Biochemist: The chemical problem is a surface where greasy side chains lie among charged and polar ones, so a binder has to cover the former without stranding the latter from water. Our target is a bacterial ferrous iron transporter FeoA-like domain-containing protein, and our binder is a nanobody.

Target: MSSGLPIVKLGTVPIGSRLRLLGYEPTARDYKRKLLAMGLTPGVEILVKRYAPLGDPIEIEVRGFALSLRKEEANALCVSLITGEQE

Starting nanobody: QVQLVESGGGSVQAGGSLRLSCAASGNTDIILLMGWFRQGPGKEREGVASIFPEVGITYYTDSVKGRFTISQDNAKNTIYLQMNSLKPEDTAMYFCAGARSVRGEVLNPSEMDYWGRGTQVTVSS

Here is the predicted structure of the unmutated complex.
């Protein structure tokens, strides 16, 4: 069985989850410049703060700032769980 | 179109070292994850090590941790596998692979979109 950190969809994890941005999906070109300018640079830690009632937008914290992402923007991010105590 | 070309394979005595290289060319900016996989005689292809090039974060299968190191040359679209303390069970065809996206696991051969032709590594006792 291959081992590795779980890759997850941002909108599927519990509130309070900590994630690391690993990169951008190849179809994310339209969103990448905007998201980088908002501080979503590869390697950054993302904290999931809140889901709106319909699951869109998603509120996250990055570098100490709150950001709201639309579902399409969140899907542009390749992220992994930060599970510090578990592999 | 993406091309992956491996080099550096060969024969070595147990305890020895080899360094594999994989040069990527073509439309390489769409590759999110690159890695090394291997297939031994009579075995299924398995993940060895992978790297997310934009962040430099690496992953290893348990059997190679501490002995193998994946790295990259950020200027040349090239990844490497430094293999130290080689064992006969490391004998395999080693493949470079790349993925445009990753849904779950970073060492899963079925998630890879591009494959090199492979380079043989033979470790004798």
């Amino acid at each position: 069985m291959s081992s590795g950190l779980p890759i997850v969809k941002l909108g599927t994890v519990p509130i309070g989850s900590r994630l690391r941005l690993l990169g951008y999906e190849p179809t994310a070109r339209d969103y990448k410049r905007k998201l980088l300018a908002m501080g979503l640079t590869p390697g950054v830690e993302i904290l999931v703060k809140r889901y709106a009632p319909l699951g869109d937008p998603i509120e996250i914290e990055v570098r100490g700032f709150a950001l709201s992402l639309r579902k399409e923007e969140a899907n542009a991010l390749c992220v992994s769980l930060i599970t510090g105590e578990q592999e | 179109q993406v091309q992956l070309v491996e080099s550096g394979g060969g024969s070595v005595q147990a305890g020895g070292s080899l360094r594999l290289s994989c040069a990527a060319s073509g439309n390489t900016d769409i590759i999110l994850l690159m890695g090394w996989f291997r297939q031994g005689p009579g075995k299924e292809r398995e993940g060895v090590a992978s790297i997310f090039p934009e962040v430099g974060i690496t992953y290893y299968t348990d059997s190679v941790k501490g002995r193998f190191t994946i790295s990259q040359d950020n200027a040349k679209n090239t990844i490497y596998l430094q293999m130290n303390s080689l064992k006969p069970e490391d004998t395999a065809m080693y493949f470079c692979a790349g993925a445009r996206s990753v849904r779950g696991e970073v060492l899963n051969p079925s998630e890879m979109d591009y494959w090199g032709r492979g380079t043989q590594v033979t470790v004798s006792s």

Structural biologist: Both chains are numbered sequentially, with no antibody scheme. All structures and changes in binding here are computed, not measured. Each candidate is built on the current lead and compared with it. For now that is the starting nanobody, which the prediction cannot place reliably on the target.

Biochemist: What does F52K+R100Q+G104D do, with one mutation in CDR2 and two in CDR3?

Structural biologist: It is predicted to weaken binding. It swaps an aromatic ring for a positive charge, removes another positive charge and puts an acid in place of a flexible glycine. Neither version has a dependable placement, so contacts cannot explain the result.

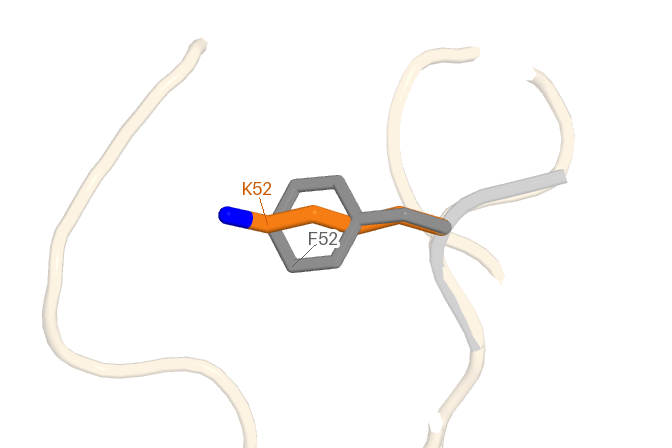
F52K, with the old binder laid onto the new pose and no target residue near enough to draw; close-ups show old side chains in gray, new ones in orange and target residues in blue. In every panel, a dashed line is a polar contact in that particular model; only those that persist from model to model count as bonds in the text.

Biochemist: What about L32V, in the binder's CDR1?

Structural biologist: That comes out behind in the prediction. Valine is shorter than leucine and branches nearer the backbone, but with the docking uncertain before and after, I cannot tie that to any contact.

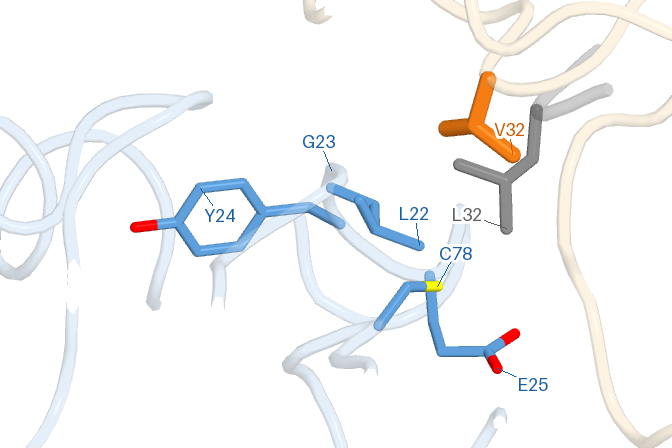
L32V with target residues L22, G23, Y24, E25 and C78.

Biochemist: And a larger residue there, L32Y?

Structural biologist: It is expected to reduce affinity. The aromatic ring and hydroxyl bring no settled binding arrangement, so the cause is unclear.

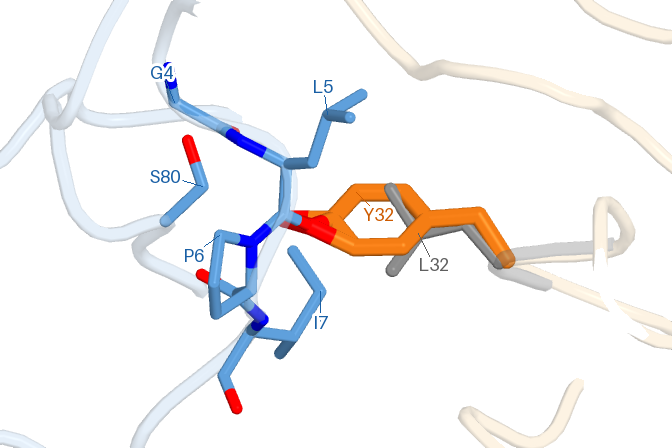
L32Y, with the old binder laid onto the new pose, and target G4, L5, P6, I7 and S80.

Biochemist: How does L107W in CDR3 fare?

Structural biologist: Binding is predicted to weaken. Tryptophan offers more surface to bury, but there is still no trustworthy interface in which to judge it. The starting sequence remains the current lead.

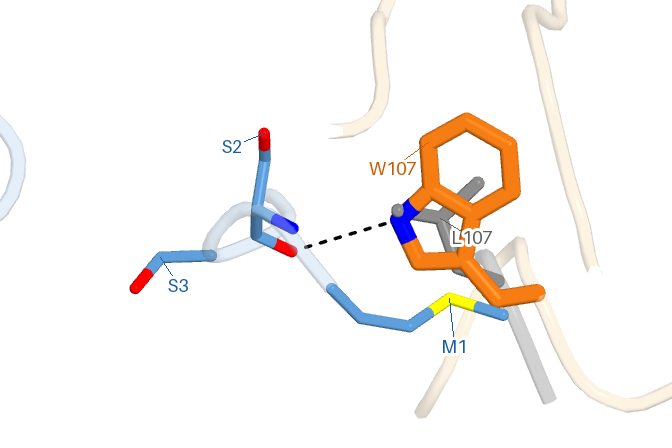
L107W with target M1, S2 and S3.

Biochemist: What happens with Y59R+R103V+V106P, across CDR2 and CDR3?

Structural biologist: This candidate is predicted to strengthen binding greatly and becomes the current lead. The nanobody now takes a defined position. Its R59 lies against target G4 and hydrogen-bonds to the backbone of target L5. Its V103 rests on target K9, and its P106 on target I7.

Arginine suits exposed backbone, since it has both reach and hydrogen-bond donors. Replacing R103 may remove repulsion from the target's lysine, while proline may stiffen CDR3. The mutations arrive together, so this comparison cannot credit any one of them.

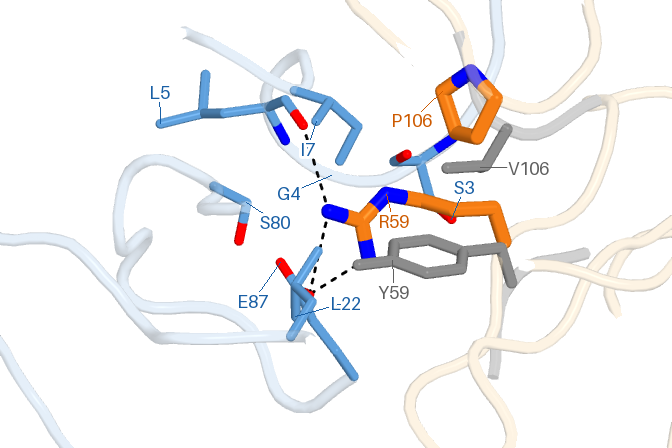
Y59R and V106P with target S3, G4, L5, I7, L22, S80 and E87.

Biochemist: Suppose that proline becomes tyrosine, P106Y?

Structural biologist: The candidate falls far behind in the prediction. P106 sits against target I7, whereas with tyrosine the whole placement becomes unreliable. I infer that the loop needs proline's compact shape, its backbone restraint or both.

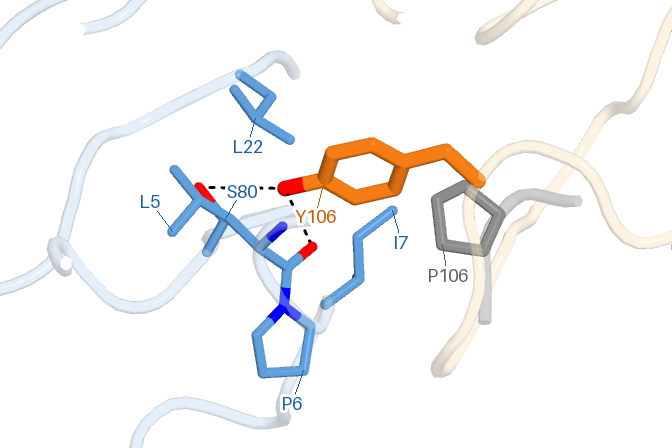
P106Y with target L5, P6, I7, L22 and S80.

Biochemist: What about L32V+F52W+G104I, one in each CDR?

Structural biologist: Expected affinity drops sharply. In the current lead, binder L32 touches target G23 and C78, F52 lies against target I7 and L22, and G104 makes a backbone-to-backbone hydrogen bond with target I7. The candidate has no dependable docking. A larger ring at 52 or a branched side chain at 104 could crowd the area around I7, but the effects cannot be separated.

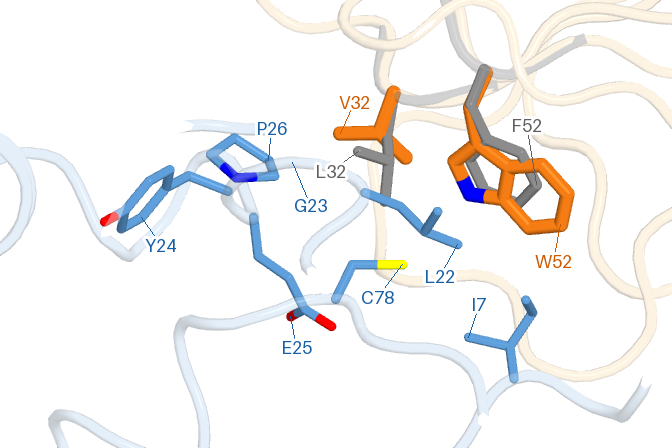
F52W and L32V, with the variant laid onto the earlier design's pose, and target I7, L22, G23, Y24, E25, P26 and C78.

Biochemist: And I57E, in CDR2?

Structural biologist: It is expected to enhance affinity, and it joins the current lead. Isoleucine touches target R20 and L22, while glutamate keeps only L22. Its methylene groups can still lean on the leucine, and an acid may be comfortable in the neighborhood of an arginine. No salt bridge appears, however, so the contacts do not really explain the gain.

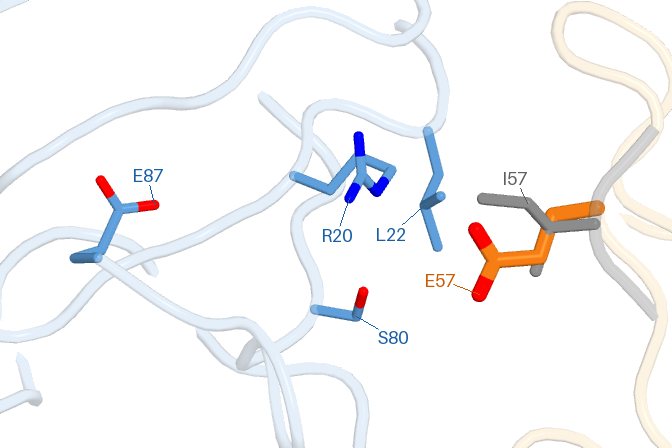
I57E with target R20, L22, S80 and E87.

Biochemist: What does V103W do in CDR3?

Structural biologist: It is predicted to weaken binding considerably. Valine touches target K9, and tryptophan reaches both K9 and V8. Elsewhere, the binder's framework D62 picks up target M1, but its R100 loses target P26. The bulky ring may shift how the nanobody sits, so touching more at one position need not improve the overall fit.

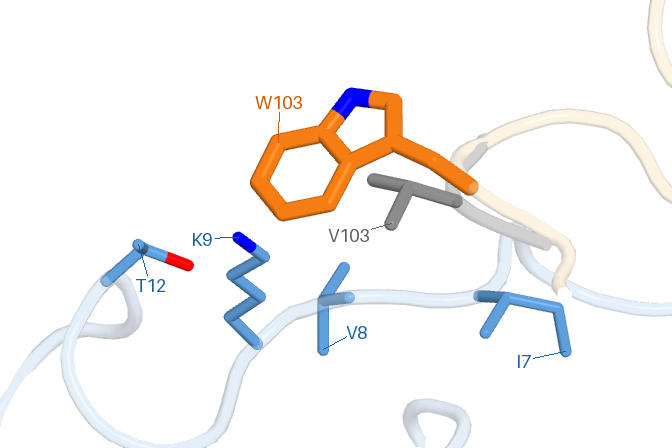
V103W with target I7, V8, K9 and T12.

Biochemist: How about E57Q+S101A+G104M, in CDR2 and CDR3?

Structural biologist: That comes out far behind in the prediction. In the current lead, E57 leans on target L22, S101 touches and hydrogen-bonds to target E25, and G104 pairs with the backbone of target I7. The candidate removes a charge, deletes a hydroxyl and gives the glycine position a long side chain, and its placement becomes uncertain. Any of these could be responsible.

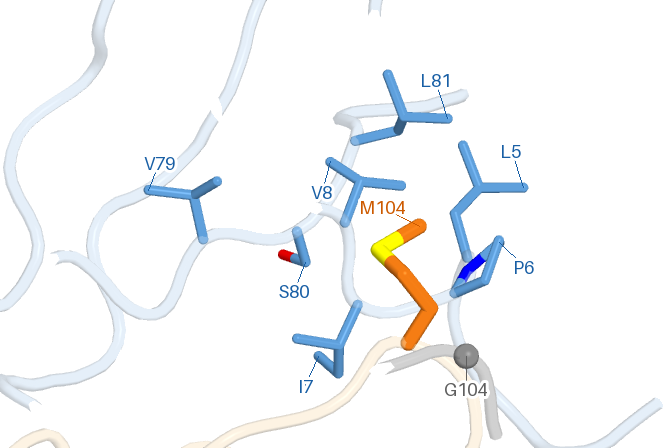
G104M, with the variant laid onto the earlier design's pose, and target L5, P6, I7, V8, V79, S80 and L81.

Biochemist: What about I30E, in CDR1?

Structural biologist: Binding is predicted to strengthen, so this mutation is carried forward. Both isoleucine and glutamate rest against target P26, and binder F52 now also reaches target C78. Glutamate may preserve the local contact while presenting a charge to water, and the gain could come from a small resettling around F52.

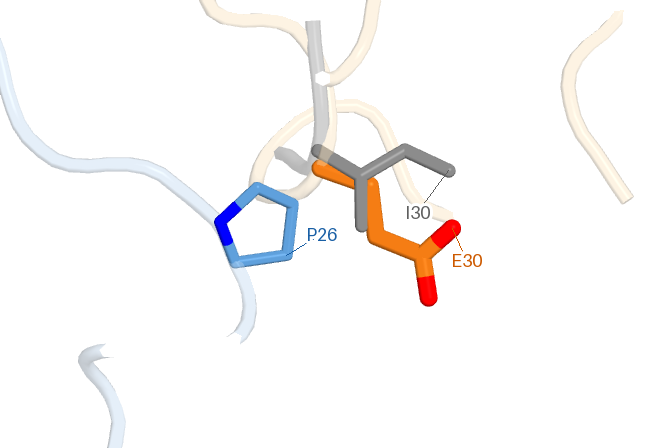
I30E with target P26.

Biochemist: And L32V on this background?

Structural biologist: Here it comes out ahead in the prediction and enters the current lead. Valine touches target G23 and C78, just as leucine does. Binder S101 stops pressing against target E25 but keeps its hydrogen bond. Those contacts give no clear reason, though a shorter side chain may fit this spot more comfortably. The same mutation is unfavorable in the starting nanobody, so its value evidently depends on the surrounding sequence.

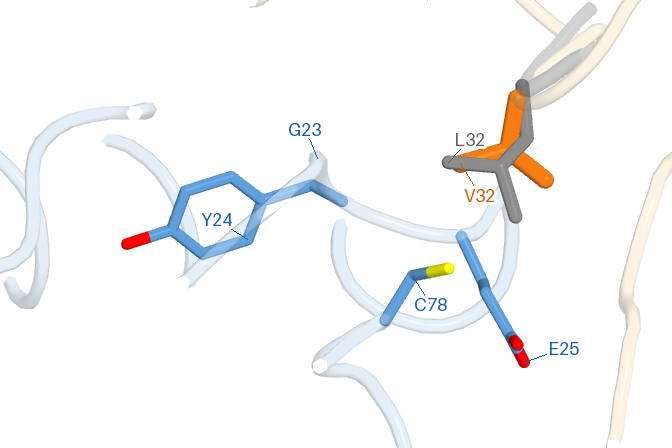
L32V with target G23, Y24, E25 and C78.

Biochemist: What does R59S do in CDR2?

Structural biologist: It is expected to reduce affinity. Arginine lies along target G4 and hydrogen-bonds to the L5 backbone, while serine makes no lasting contact with the target. Binder P106 also loses target I7. Serine can donate a hydrogen bond, but is probably too short to deliver it here.

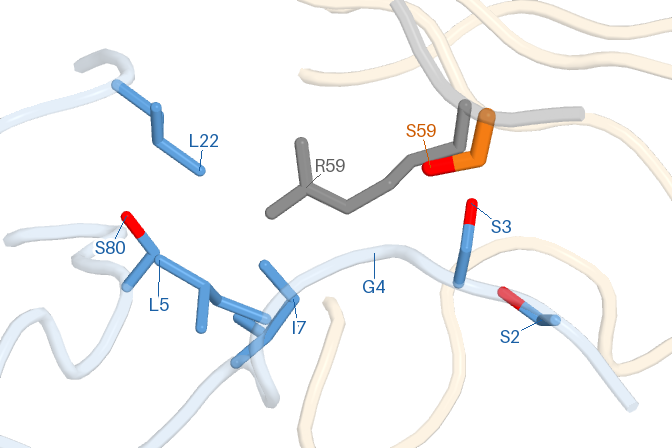
R59S with target S2, S3, G4, L5, I7, L22 and S80.

Biochemist: And R100Y, in CDR3?

Structural biologist: The prediction puts it behind the current lead. Tyrosine rests on target P26 as arginine does, and binder R59 even gains a hydrogen bond to the backbone of target S3. Contacts do not account for the loss. Arginine's charge may help near the target's acidic E25, but that is conjecture.

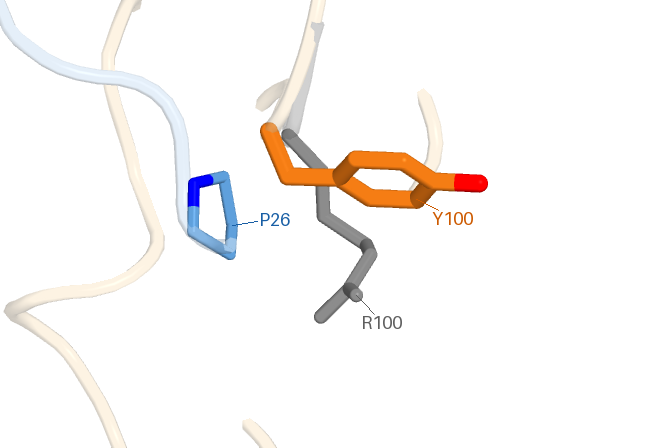
R100Y with target P26.

Biochemist: What about a hydrophobic residue at 59, R59L?

Structural biologist: It is predicted to weaken binding severely. Leucine touches target S3 and L5, but gives up the G4 contact and cannot hydrogen-bond to the L5 backbone through its side chain. Binder V102 also loses target I7. Taken with serine, this suggests that the position needs length and a donor together.

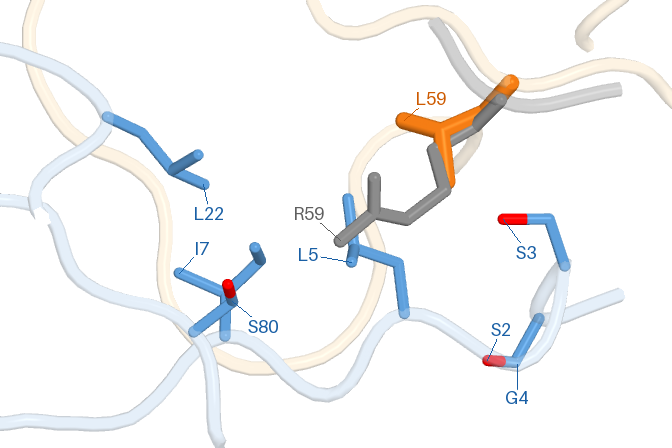
R59L with target S2, S3, G4, L5, I7, L22 and S80.

Biochemist: How does V102E fare in CDR3?

Structural biologist: A large loss of affinity is expected. Valine sits against target I7, and with glutamate the nanobody can no longer be placed reliably. A charge pressed against that hydrocarbon would probably lose its water without finding a partner.

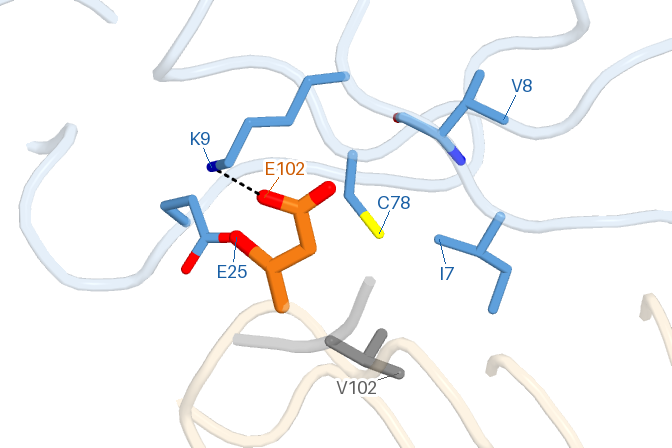
V102E with target I7, V8, K9, E25 and C78.

Biochemist: And V32T, in CDR1?

Structural biologist: It comes out behind in the prediction. Threonine keeps valine's contact with target C78 but loses G23. The two are similar in shape, with a hydroxyl replacing a methyl, so I infer that this spot prefers a nonpolar group.

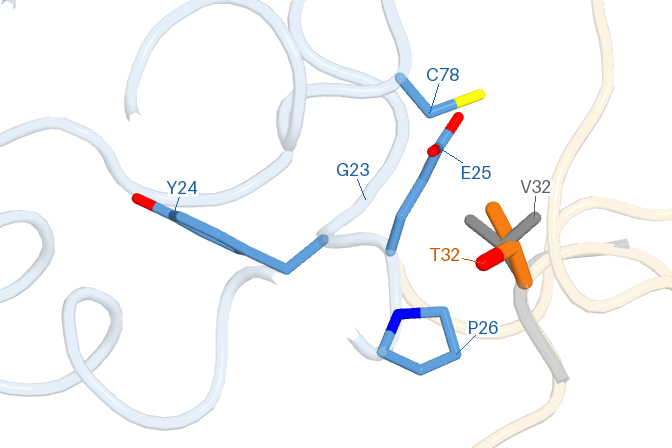
V32T with target G23, Y24, E25, P26 and C78.

Biochemist: Which design is best overall?

Structural biologist: The one carrying I30E+L32V+I57E+Y59R+R103V+V106P. It is predicted to bind far more strongly than the start, and its modelled interface is well defined.

Final nanobody: QVQLVESGGGSVQAGGSLRLSCAASGNTDEIVLMGWFRQGPGKEREGVASIFPEVGETRYTDSVKGRFTISQDNAKNTIYLQMNSLKPEDTAMYFCAGARSVVGEPLNPSEMDYWGRGTQVTVSS

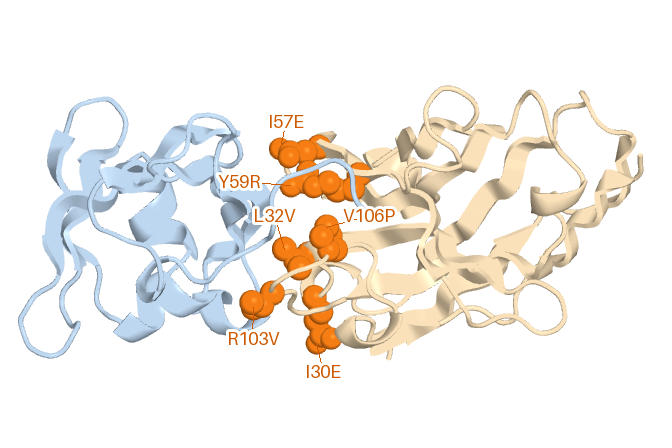
The whole final complex, with the target in pale blue, the binder in pale orange and side chains that differ from the start as orange spheres.

Biochemist: So what does this target want from a binder?

Structural biologist: The predictions favor nonpolar cover for target I7, L22 and C78. Binder F52 touches each of these, with V102 and P106 on I7, V55 on L22, and a compact V32 on G23 and C78. Binder V103 adds a small side chain against target K9.

Around that core, they favor well-placed polar groups. Binder R59 supplies a long donor for the target's L5 backbone, G104 pairs with the I7 backbone, and S101 hydrogen-bonds to target E25. Binder E54 forms a salt bridge with target K32 and a hydrogen bond to the Y24 backbone, while D62 and E105 hydrogen-bond to target M1 and S2. E54, V55, D62 and E105 are never varied, and F52, S101 and G104 change only in combinations, so their individual importance is less certain. Glutamate is preferred to isoleucine at binder 30 and 57, although E30 has no steady target contact in the final model.

The predictions argue against large aromatics at binder 103 and 106, tyrosine in place of R100, an acid at 102, a hydroxyl at 32, and a short or purely greasy side chain at 59.